# Fitting a helical minibinder to an archaeal archease

This site on archease, a protein from Archaea, poses a problem of mixed chemistry. A target helix displays greasy valine and leucine side chains among acidic and polar ones, while a neighbouring loop offers a lysine and exposed backbone. A binder has to cover the nonpolar surface without stranding the polar groups around it.

Target sequence: MRAMQKRLSPAVKKGVVEGMSGTCGGFELLPHTADIMVRAKGRSIEEAFSNAAVGMYEVMTSVASIEPLEDREVVAEGFDLENLLYNFLENLLVLLDTEGFLVSRVKSLRISKTEEGYRLTAVVSGERFSPDKHESRVLVKAITYHEMRIYREDNCYVVEYVPDI

Starting binder, 64 residues: RRYRFDYVSLFRYFRKLLKRLGNPEEAMEVLYRRLYFIGKEDGFDEREIAEFVLAFFFEFERRR

A model of the two together, with the target as the first chain:
Amino acid sequence: MRAMQKRLSPAVKKGVVEGMSGTCGGFELLPHTADIMVRAKGRSIEEAFSNAAVGMYEVMTSVASIEPLEDREVVAEGFDLENLLYNFLENLLVLLDTEGFLVSRVKSLRISKTEEGYRLTAVVSGERFSPDKHESRVLVKAITYHEMRIYREDNCYVVEYVPDI
Amino acid sequence: RRYRFDYVSLFRYFRKLLKRLGNPEEAMEVLYRRLYFIGKEDGFDEREIAEFVLAFFFEFERRR
Repeated sequence: MRAMQKRLSPAVKKGVVEGMSGTCGGFELLPHTADIMVRAKGRSIEEAFSNAAVGMYEVMTSVASIEPLEDREVVAEGFDLENLLYNFLENLLVLLDTEGFLVSRVKSLRISKTEEGYRLTAVVSGERFSPDKHESRVLVKAITYHEMRIYREDNCYVVEYVPDI
Repeated sequence: RRYRFDYVSLFRYFRKLLKRLGNPEEAMEVLYRRLYFIGKEDGFDEREIAEFVLAFFFEFERRR
């Protein structure tokens, strides 16, 4: 049988993943019952969103194995910041499903206020999935609003969400 | 073992597939592949997944 375990959850210690503790940056994967919470930080909301996006891929594979060989443009809109984050992450899953594209880095990300809410434009870098190269951990089945929070803590923007796995 | 897929979320996702691909048949193929991976892990066989995808497509077209 397939031994596809959720090893990431038990092996992820707070602040150990990515080694960015002590700064306003990076992401961490936290155990959350049978799922995993992504908590990301940034000095700006754009940086926090960027780190939240890369964290989603760490759930599914080792981001360290993803070479930033190709760029893709991603656009999202939302009526508030949570809806914007939801749509951004879902658009990344669409990119994964249609092209097999894995993201290891966000080269740029801008959030602009609009009449109806927000618009996000990003350039992400990565490569197409290869079974000989990239680990298959778990699949993110869907983005949800469950425990999705966007808030400030000290001088940091924090983004938290629990993808359906 | 009898999971139900959320039609509201799938409508939104499928609409995004259509927008990106521009072709309903390609969008249906991508949807099938995604639900295949999810459904196999949840104990659904290929026939159950195919039947769900067909029912979903009829419902999606009915609501257009």

All structures here are computed, and each verdict reflects a prediction about the interface rather than a measured affinity.

At the start, the binder's first helix lays Arg12, Tyr13, Lys16, Arg20 and Leu21 along the target helix, from Tyr86 to Glu99. Its second helix brings Val30, Arg34 and Ile38 to target Asp97 and the loop around Lys141. Each round makes substitutions in the working design, the best binder so far, and is judged against it.

## Round 1: K16E+R20N+R34A+I38V

This variant is expected to be a much weaker binder, and it cannot be placed reliably on the target. Binder Lys16, Arg20 and Arg34 had formed salt bridges with target Glu90, Glu99 and Asp97, respectively. Stripping those positive charges, and reversing the one facing Glu90, probably suits this acidic surface poorly.

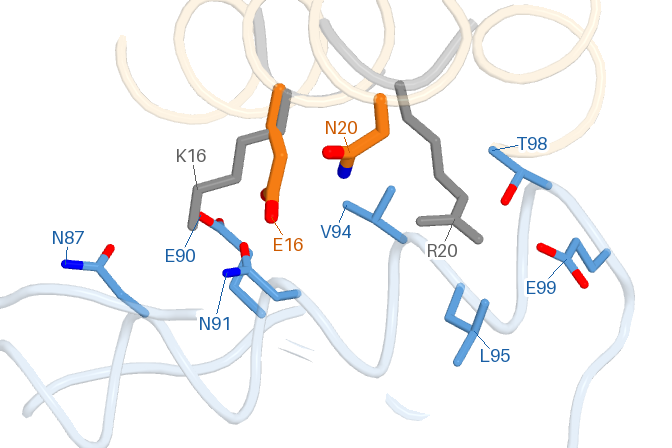
K16E+R20N overlaid on the earlier pose near target Glu90 and Glu99, with old side chains gray, new ones orange and target residues blue. Dashes in these pictures mark polar contacts in a single prediction; the text counts only contacts that most of the models share.

## Round 2: R4Y+R20Y

The pair is predicted to be beneficial and enters the working design. Binder Arg20 had contacted target Thr98 and paired with Glu99. Tyr20 gives up the salt bridge but hydrogen-bonds to Glu99 and covers Val94, Leu95 and Thr98. A ring tipped with a hydroxyl plausibly suits this boundary between greasy and charged surface. Binder position 4 makes no lasting contact either way, though its contribution is not tested separately.

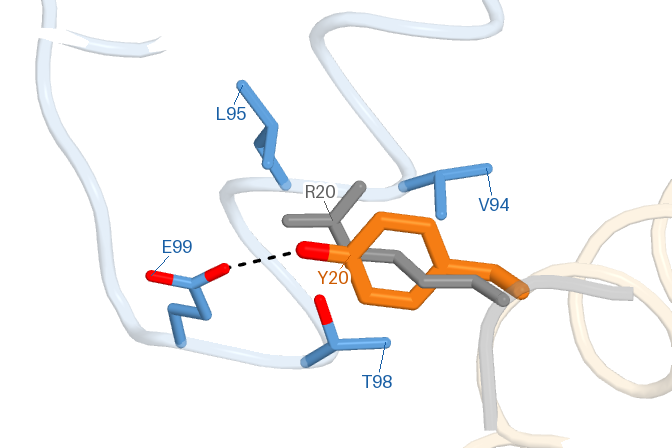
R20Y beside target Val94, Leu95, Thr98 and Glu99.

## Round 3: Y20Q+L21N+I38D+D42V

A much weaker binder is expected, with no dependable pose. Polar side chains replace binder Tyr20 and Leu21, which lay against target Thr98, and Ile38, which rested on Leu139 and Lys141. Binder Asp42 also loses the charge that paired with Lys141. Both helices probably lose grip.

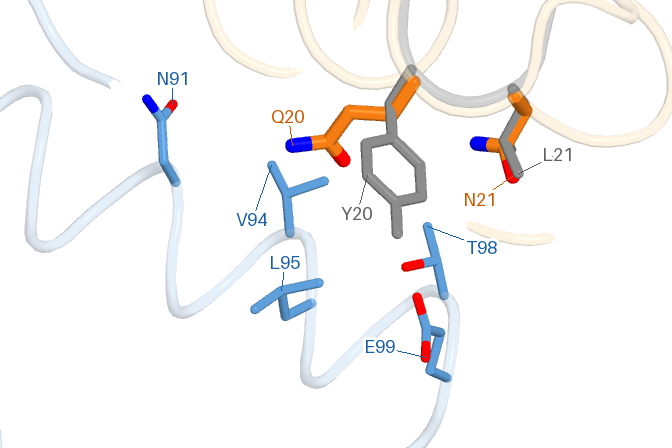
Y20Q+L21N overlaid on the earlier pose near target Val94, Leu95 and Thr98.

## Round 4: Y13G+L21A+R34Y+D42F

These substitutions are predicted to be strongly deleterious, leaving the docking uncertain. Binder Tyr13 had covered target Glu90 and Val94 while hydrogen-bonding to Asp97 and the Leu93 backbone. Glycine has no side chain for either job. Leu21 shrinks as well, and the aromatics at binder positions 34 and 42 cannot form salt bridges.

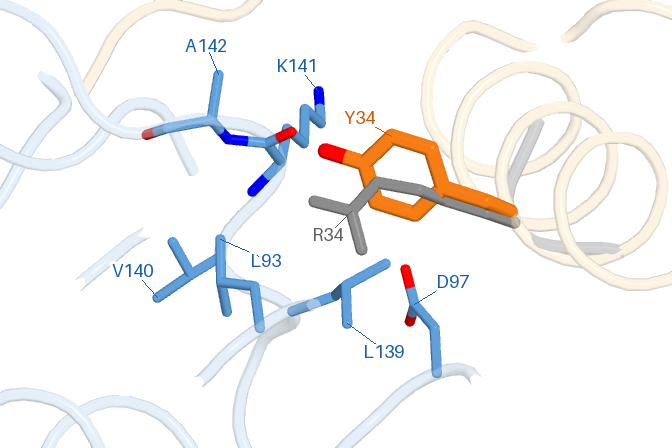
R34Y overlaid on the earlier pose near target Asp97, Val140 and Lys141.

## Round 5: Y13M+K16P

The result is expected to be a far weaker binder, and no clear pose emerges. Methionine lacks the hydroxyl of binder Tyr13. Proline removes the Lys16 amine that engaged target Asn87, Glu90 and Asn91, and it may also distort the first helix.

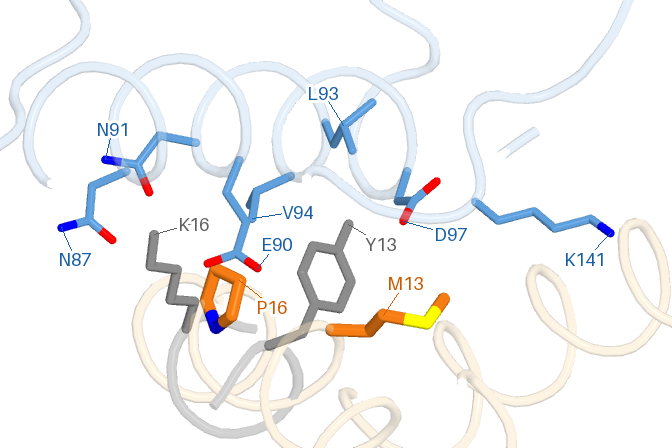
Y13M+K16P overlaid on the earlier pose near target Asn87, Glu90, Asn91 and Val94.

## Round 6: K16R+I38V

Both substitutions are conservative, yet together they are predicted to be highly deleterious, with no trustworthy placement. Arginine keeps the charge of binder Lys16, but its broad tip may fit poorly among target Asn87, Glu90 and Asn91. Alternatively, the shorter Val38 may cover the target loop less well.

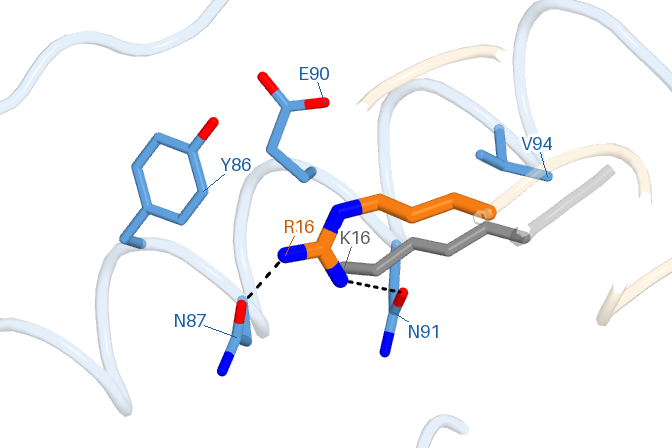
K16R with target Asn87, Glu90 and Asn91.

## Round 7: K16M+I38L

This design is expected to be a much weaker binder, and its position is unresolved. Methionine resembles lysine in shape but offers no charge to target Glu90, which suggests that the amine matters. Leucine also moves the branch point of binder Ile38 beside target Leu139, so the cause is ambiguous.

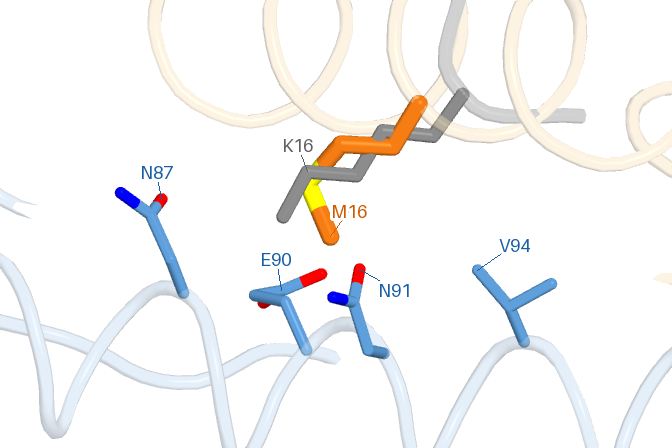
K16M with target Asn87, Glu90 and Asn91.

## Round 8: L21A+R34E

The predicted effect is severely deleterious, and the complex is poorly defined. Binder Arg34 had linked target Asp97 to the backbone of Val140 and Lys141. Glutamate cannot donate those hydrogen bonds and would probably repel Asp97. Meanwhile, binder Ala21 has less reach toward target Thr98.

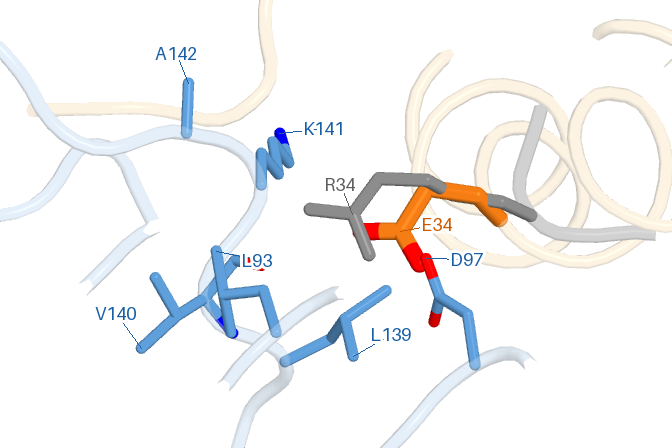
R34E overlaid on the earlier pose near target Asp97, Val140 and Lys141.

## Round 9: F5L+K16A+I38L+R47E

This set is expected to give a far weaker binder, without a credible pose. Binder Phe5 and Arg47 had no stable contacts. Suspicion therefore falls on binder Ala16, which cannot bond to target Glu90 or the nearby asparagines, and on the reshaped side chain at position 38.

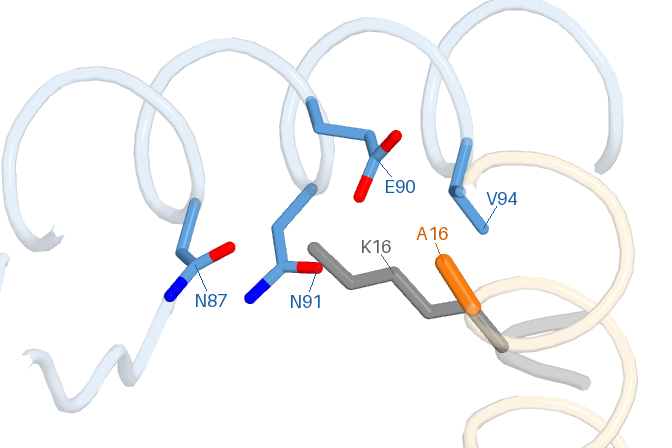
K16A with target Asn87, Glu90 and Asn91.

## Round 10: Y13W+R34I

The combination is predicted to be strongly deleterious and yields no reliable docking. Binder Tyr13 and Arg34 had both bonded to target Asp97. Tryptophan is bulkier and places its hydrogen-bond donor differently, while isoleucine has none in its side chain, so the acid may be left unpartnered.

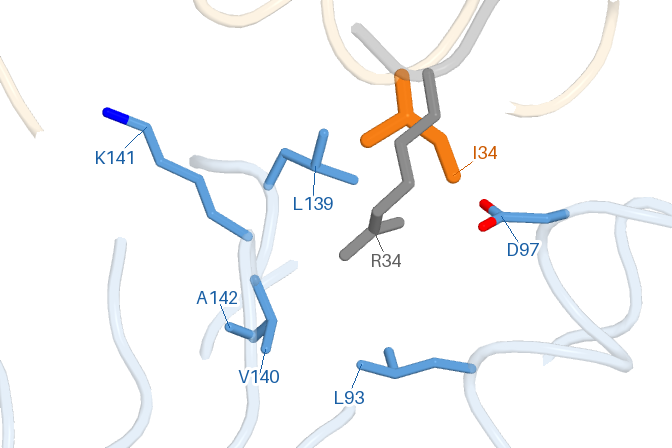
R34I overlaid on the earlier pose near target Asp97 and Lys141.

## Round 11: R12Y+Y13H+K16Y+R34A

Here a much weaker binder is expected, with an uncertain arrangement. Binder Arg12 and Lys16 had shared target Glu90, and Arg34 had paired with Asp97. All these charges disappear, and the shorter His13 may not reach the partners of Tyr13.

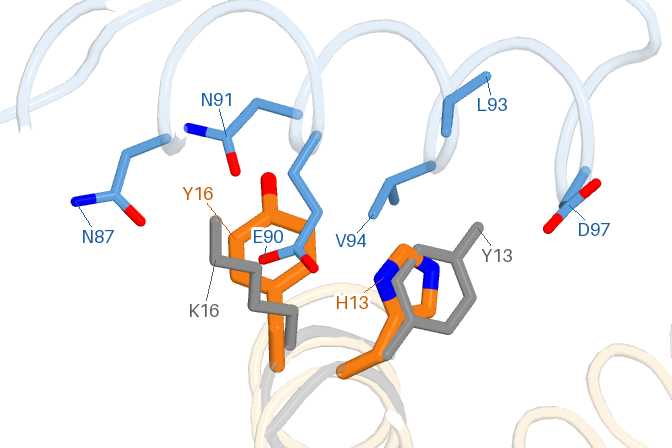
Y13H+K16Y overlaid on the earlier pose near target Glu90, Val94 and Asp97.

## Round 12: S9H+F37I

The variant is expected to be a stronger binder and becomes the working design. Binder Ser9 only grazed target Tyr86, whereas His9 rests on Ala142. Binder Ile37 meets target Met1, where Phe37 had no regular partner. Binder Tyr13 gains a hydrogen bond to the target's Val94 backbone, although Tyr20 slips off Leu95. Extra packing at the rim may explain the gain, but neither substitution can claim it alone.

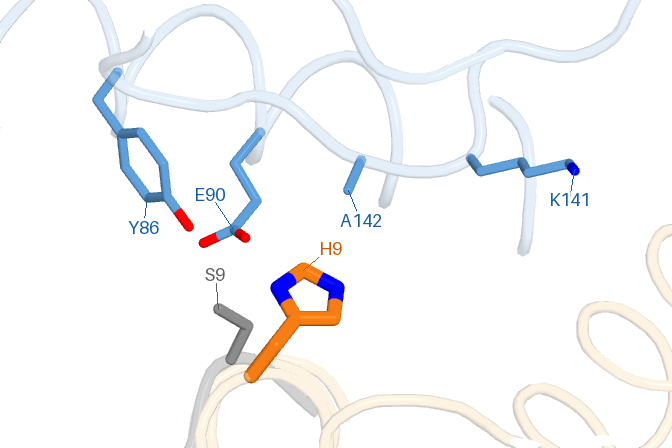
S9H with target Tyr86, Lys141 and Ala142.

## Round 13: V30I+R34K+I37L+E41N

These substitutions are predicted to be neutral and are not kept. Binder Lys34 preserves the salt bridge to target Asp97 and the hydrogen bond to the Lys141 backbone, but not the one to Val140. Binder Ile30 adds contact with target Thr98, Leu37 leaves Met1, and Asn41 trades Met4 and Lys6 for Leu139. Gains and losses appear to cancel.

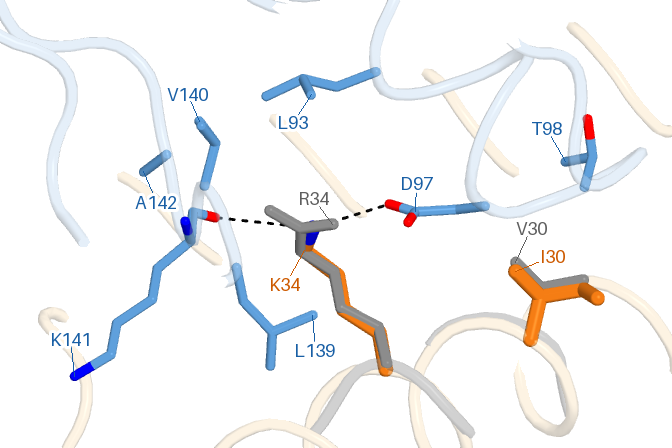
V30I+R34K near target Asp97, Thr98 and Lys141.

## Round 14: L21Q+R34H+I37F+I38E

The prediction is sharply deleterious, with no convincing pose. Binder His34 is shorter than arginine and mostly uncharged, so it is probably a poor partner for target Asp97. Binder positions 21 and 38 turn polar where they had packed, and position 37 loses the isoleucine that met target Met1.

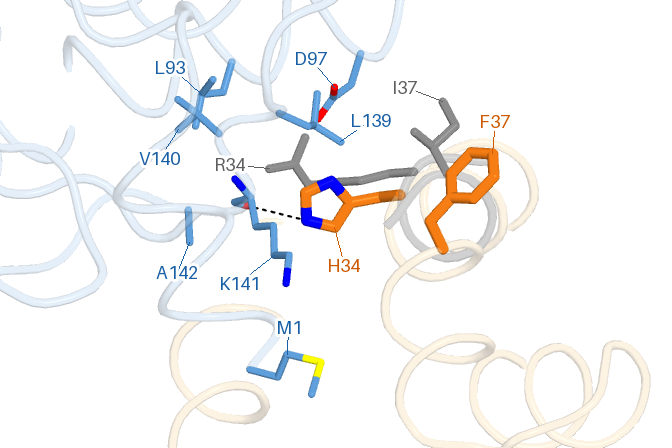
R34H+I37F overlaid on the earlier pose near target Met1, Asp97 and Lys141.

## Round 15: R34K+I38P

This pair is expected to make a weaker binder, though it still docks. Binder Lys34 holds target Asp97, but Pro38 keeps only Lys141 and loses Leu139. Binder Asp42 drops its salt bridge, and Tyr13 loses its hydrogen bonds to the target backbone. Since Lys34 appeared in a neutral variant, proline disturbing the second helix is the likelier cause.

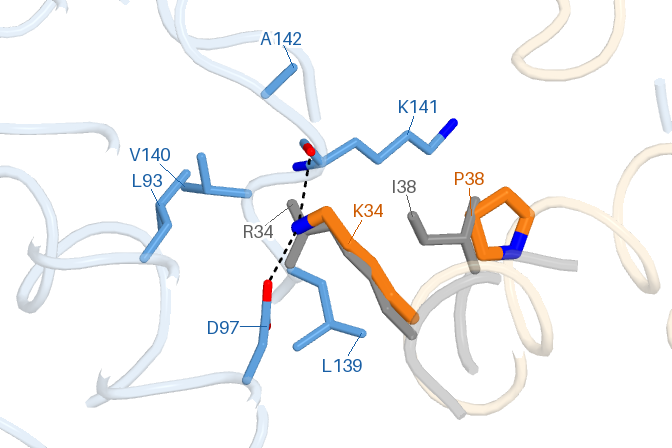
R34K+I38P near target Asp97, Leu139 and Lys141.

## Round 16: F14L+Y32L+R34K+F57Y

The set is predicted to be beneficial and is carried forward. Binder Lys34 again pairs with target Asp97 and bonds to the Lys141 backbone, giving up Val140 but also packing against Lys141. Binder Tyr20 regains target Leu95. Binder positions 14, 32 and 57 make no persistent target contact before or after, so the contacts do not fully explain the improvement.

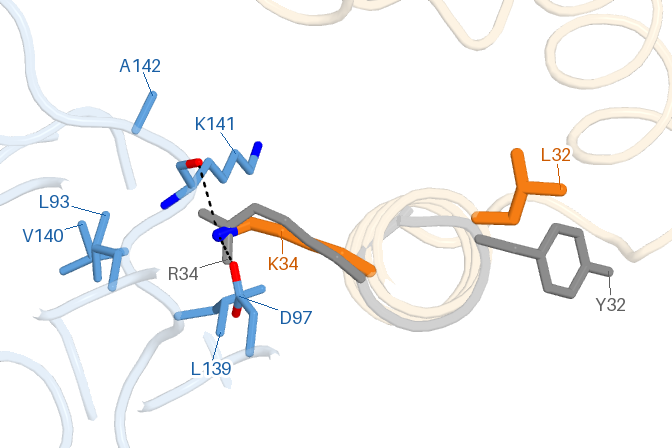
Y32L+R34K, with target Asp97, Val140 and Lys141 drawn.

## The resulting design

The best design carries R4Y+S9H+F14L+R20Y+Y32L+R34K+F37I+F57Y. It is expected to be a much stronger binder than the starting design, and its interface is modelled with confidence.

Final sequence: RRYYFDYVHLFRYLRKLLKYLGNPEEAMEVLLRKLYIIGKEDGFDEREIAEFVLAFYFEFERRR

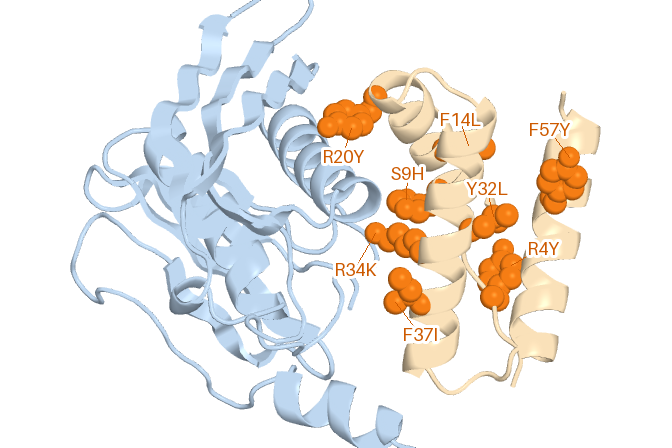
The final complex, with the target pale blue, the binder pale orange and the substituted side chains as orange spheres.

## What this target wants

The predictions favor positive charge opposite the target's acids: binder Arg12 and Lys16 at Glu90, and lysine or arginine at position 34 between Asp97 and the loop backbone. They also favor tyrosines at binder positions 13 and 20, which cover target Val94 while hydrogen-bonding to Asp97 and Glu99, respectively.

Around this core, the favored binder has nonpolar Leu21 and Val30 against target Thr98, Ile38 against Leu139 and Lys141, Asp42 paired with Lys141, and His9 on Ala142.

The predictions argue against removing the charge at binder position 34, making positions 21 and 38 polar, or putting proline in the contact helices. Every variant that replaces Tyr13 or Lys16 fares far worse, even with arginine at 16. Because substitutions always come in groups, these preferences remain inferences about the individual positions.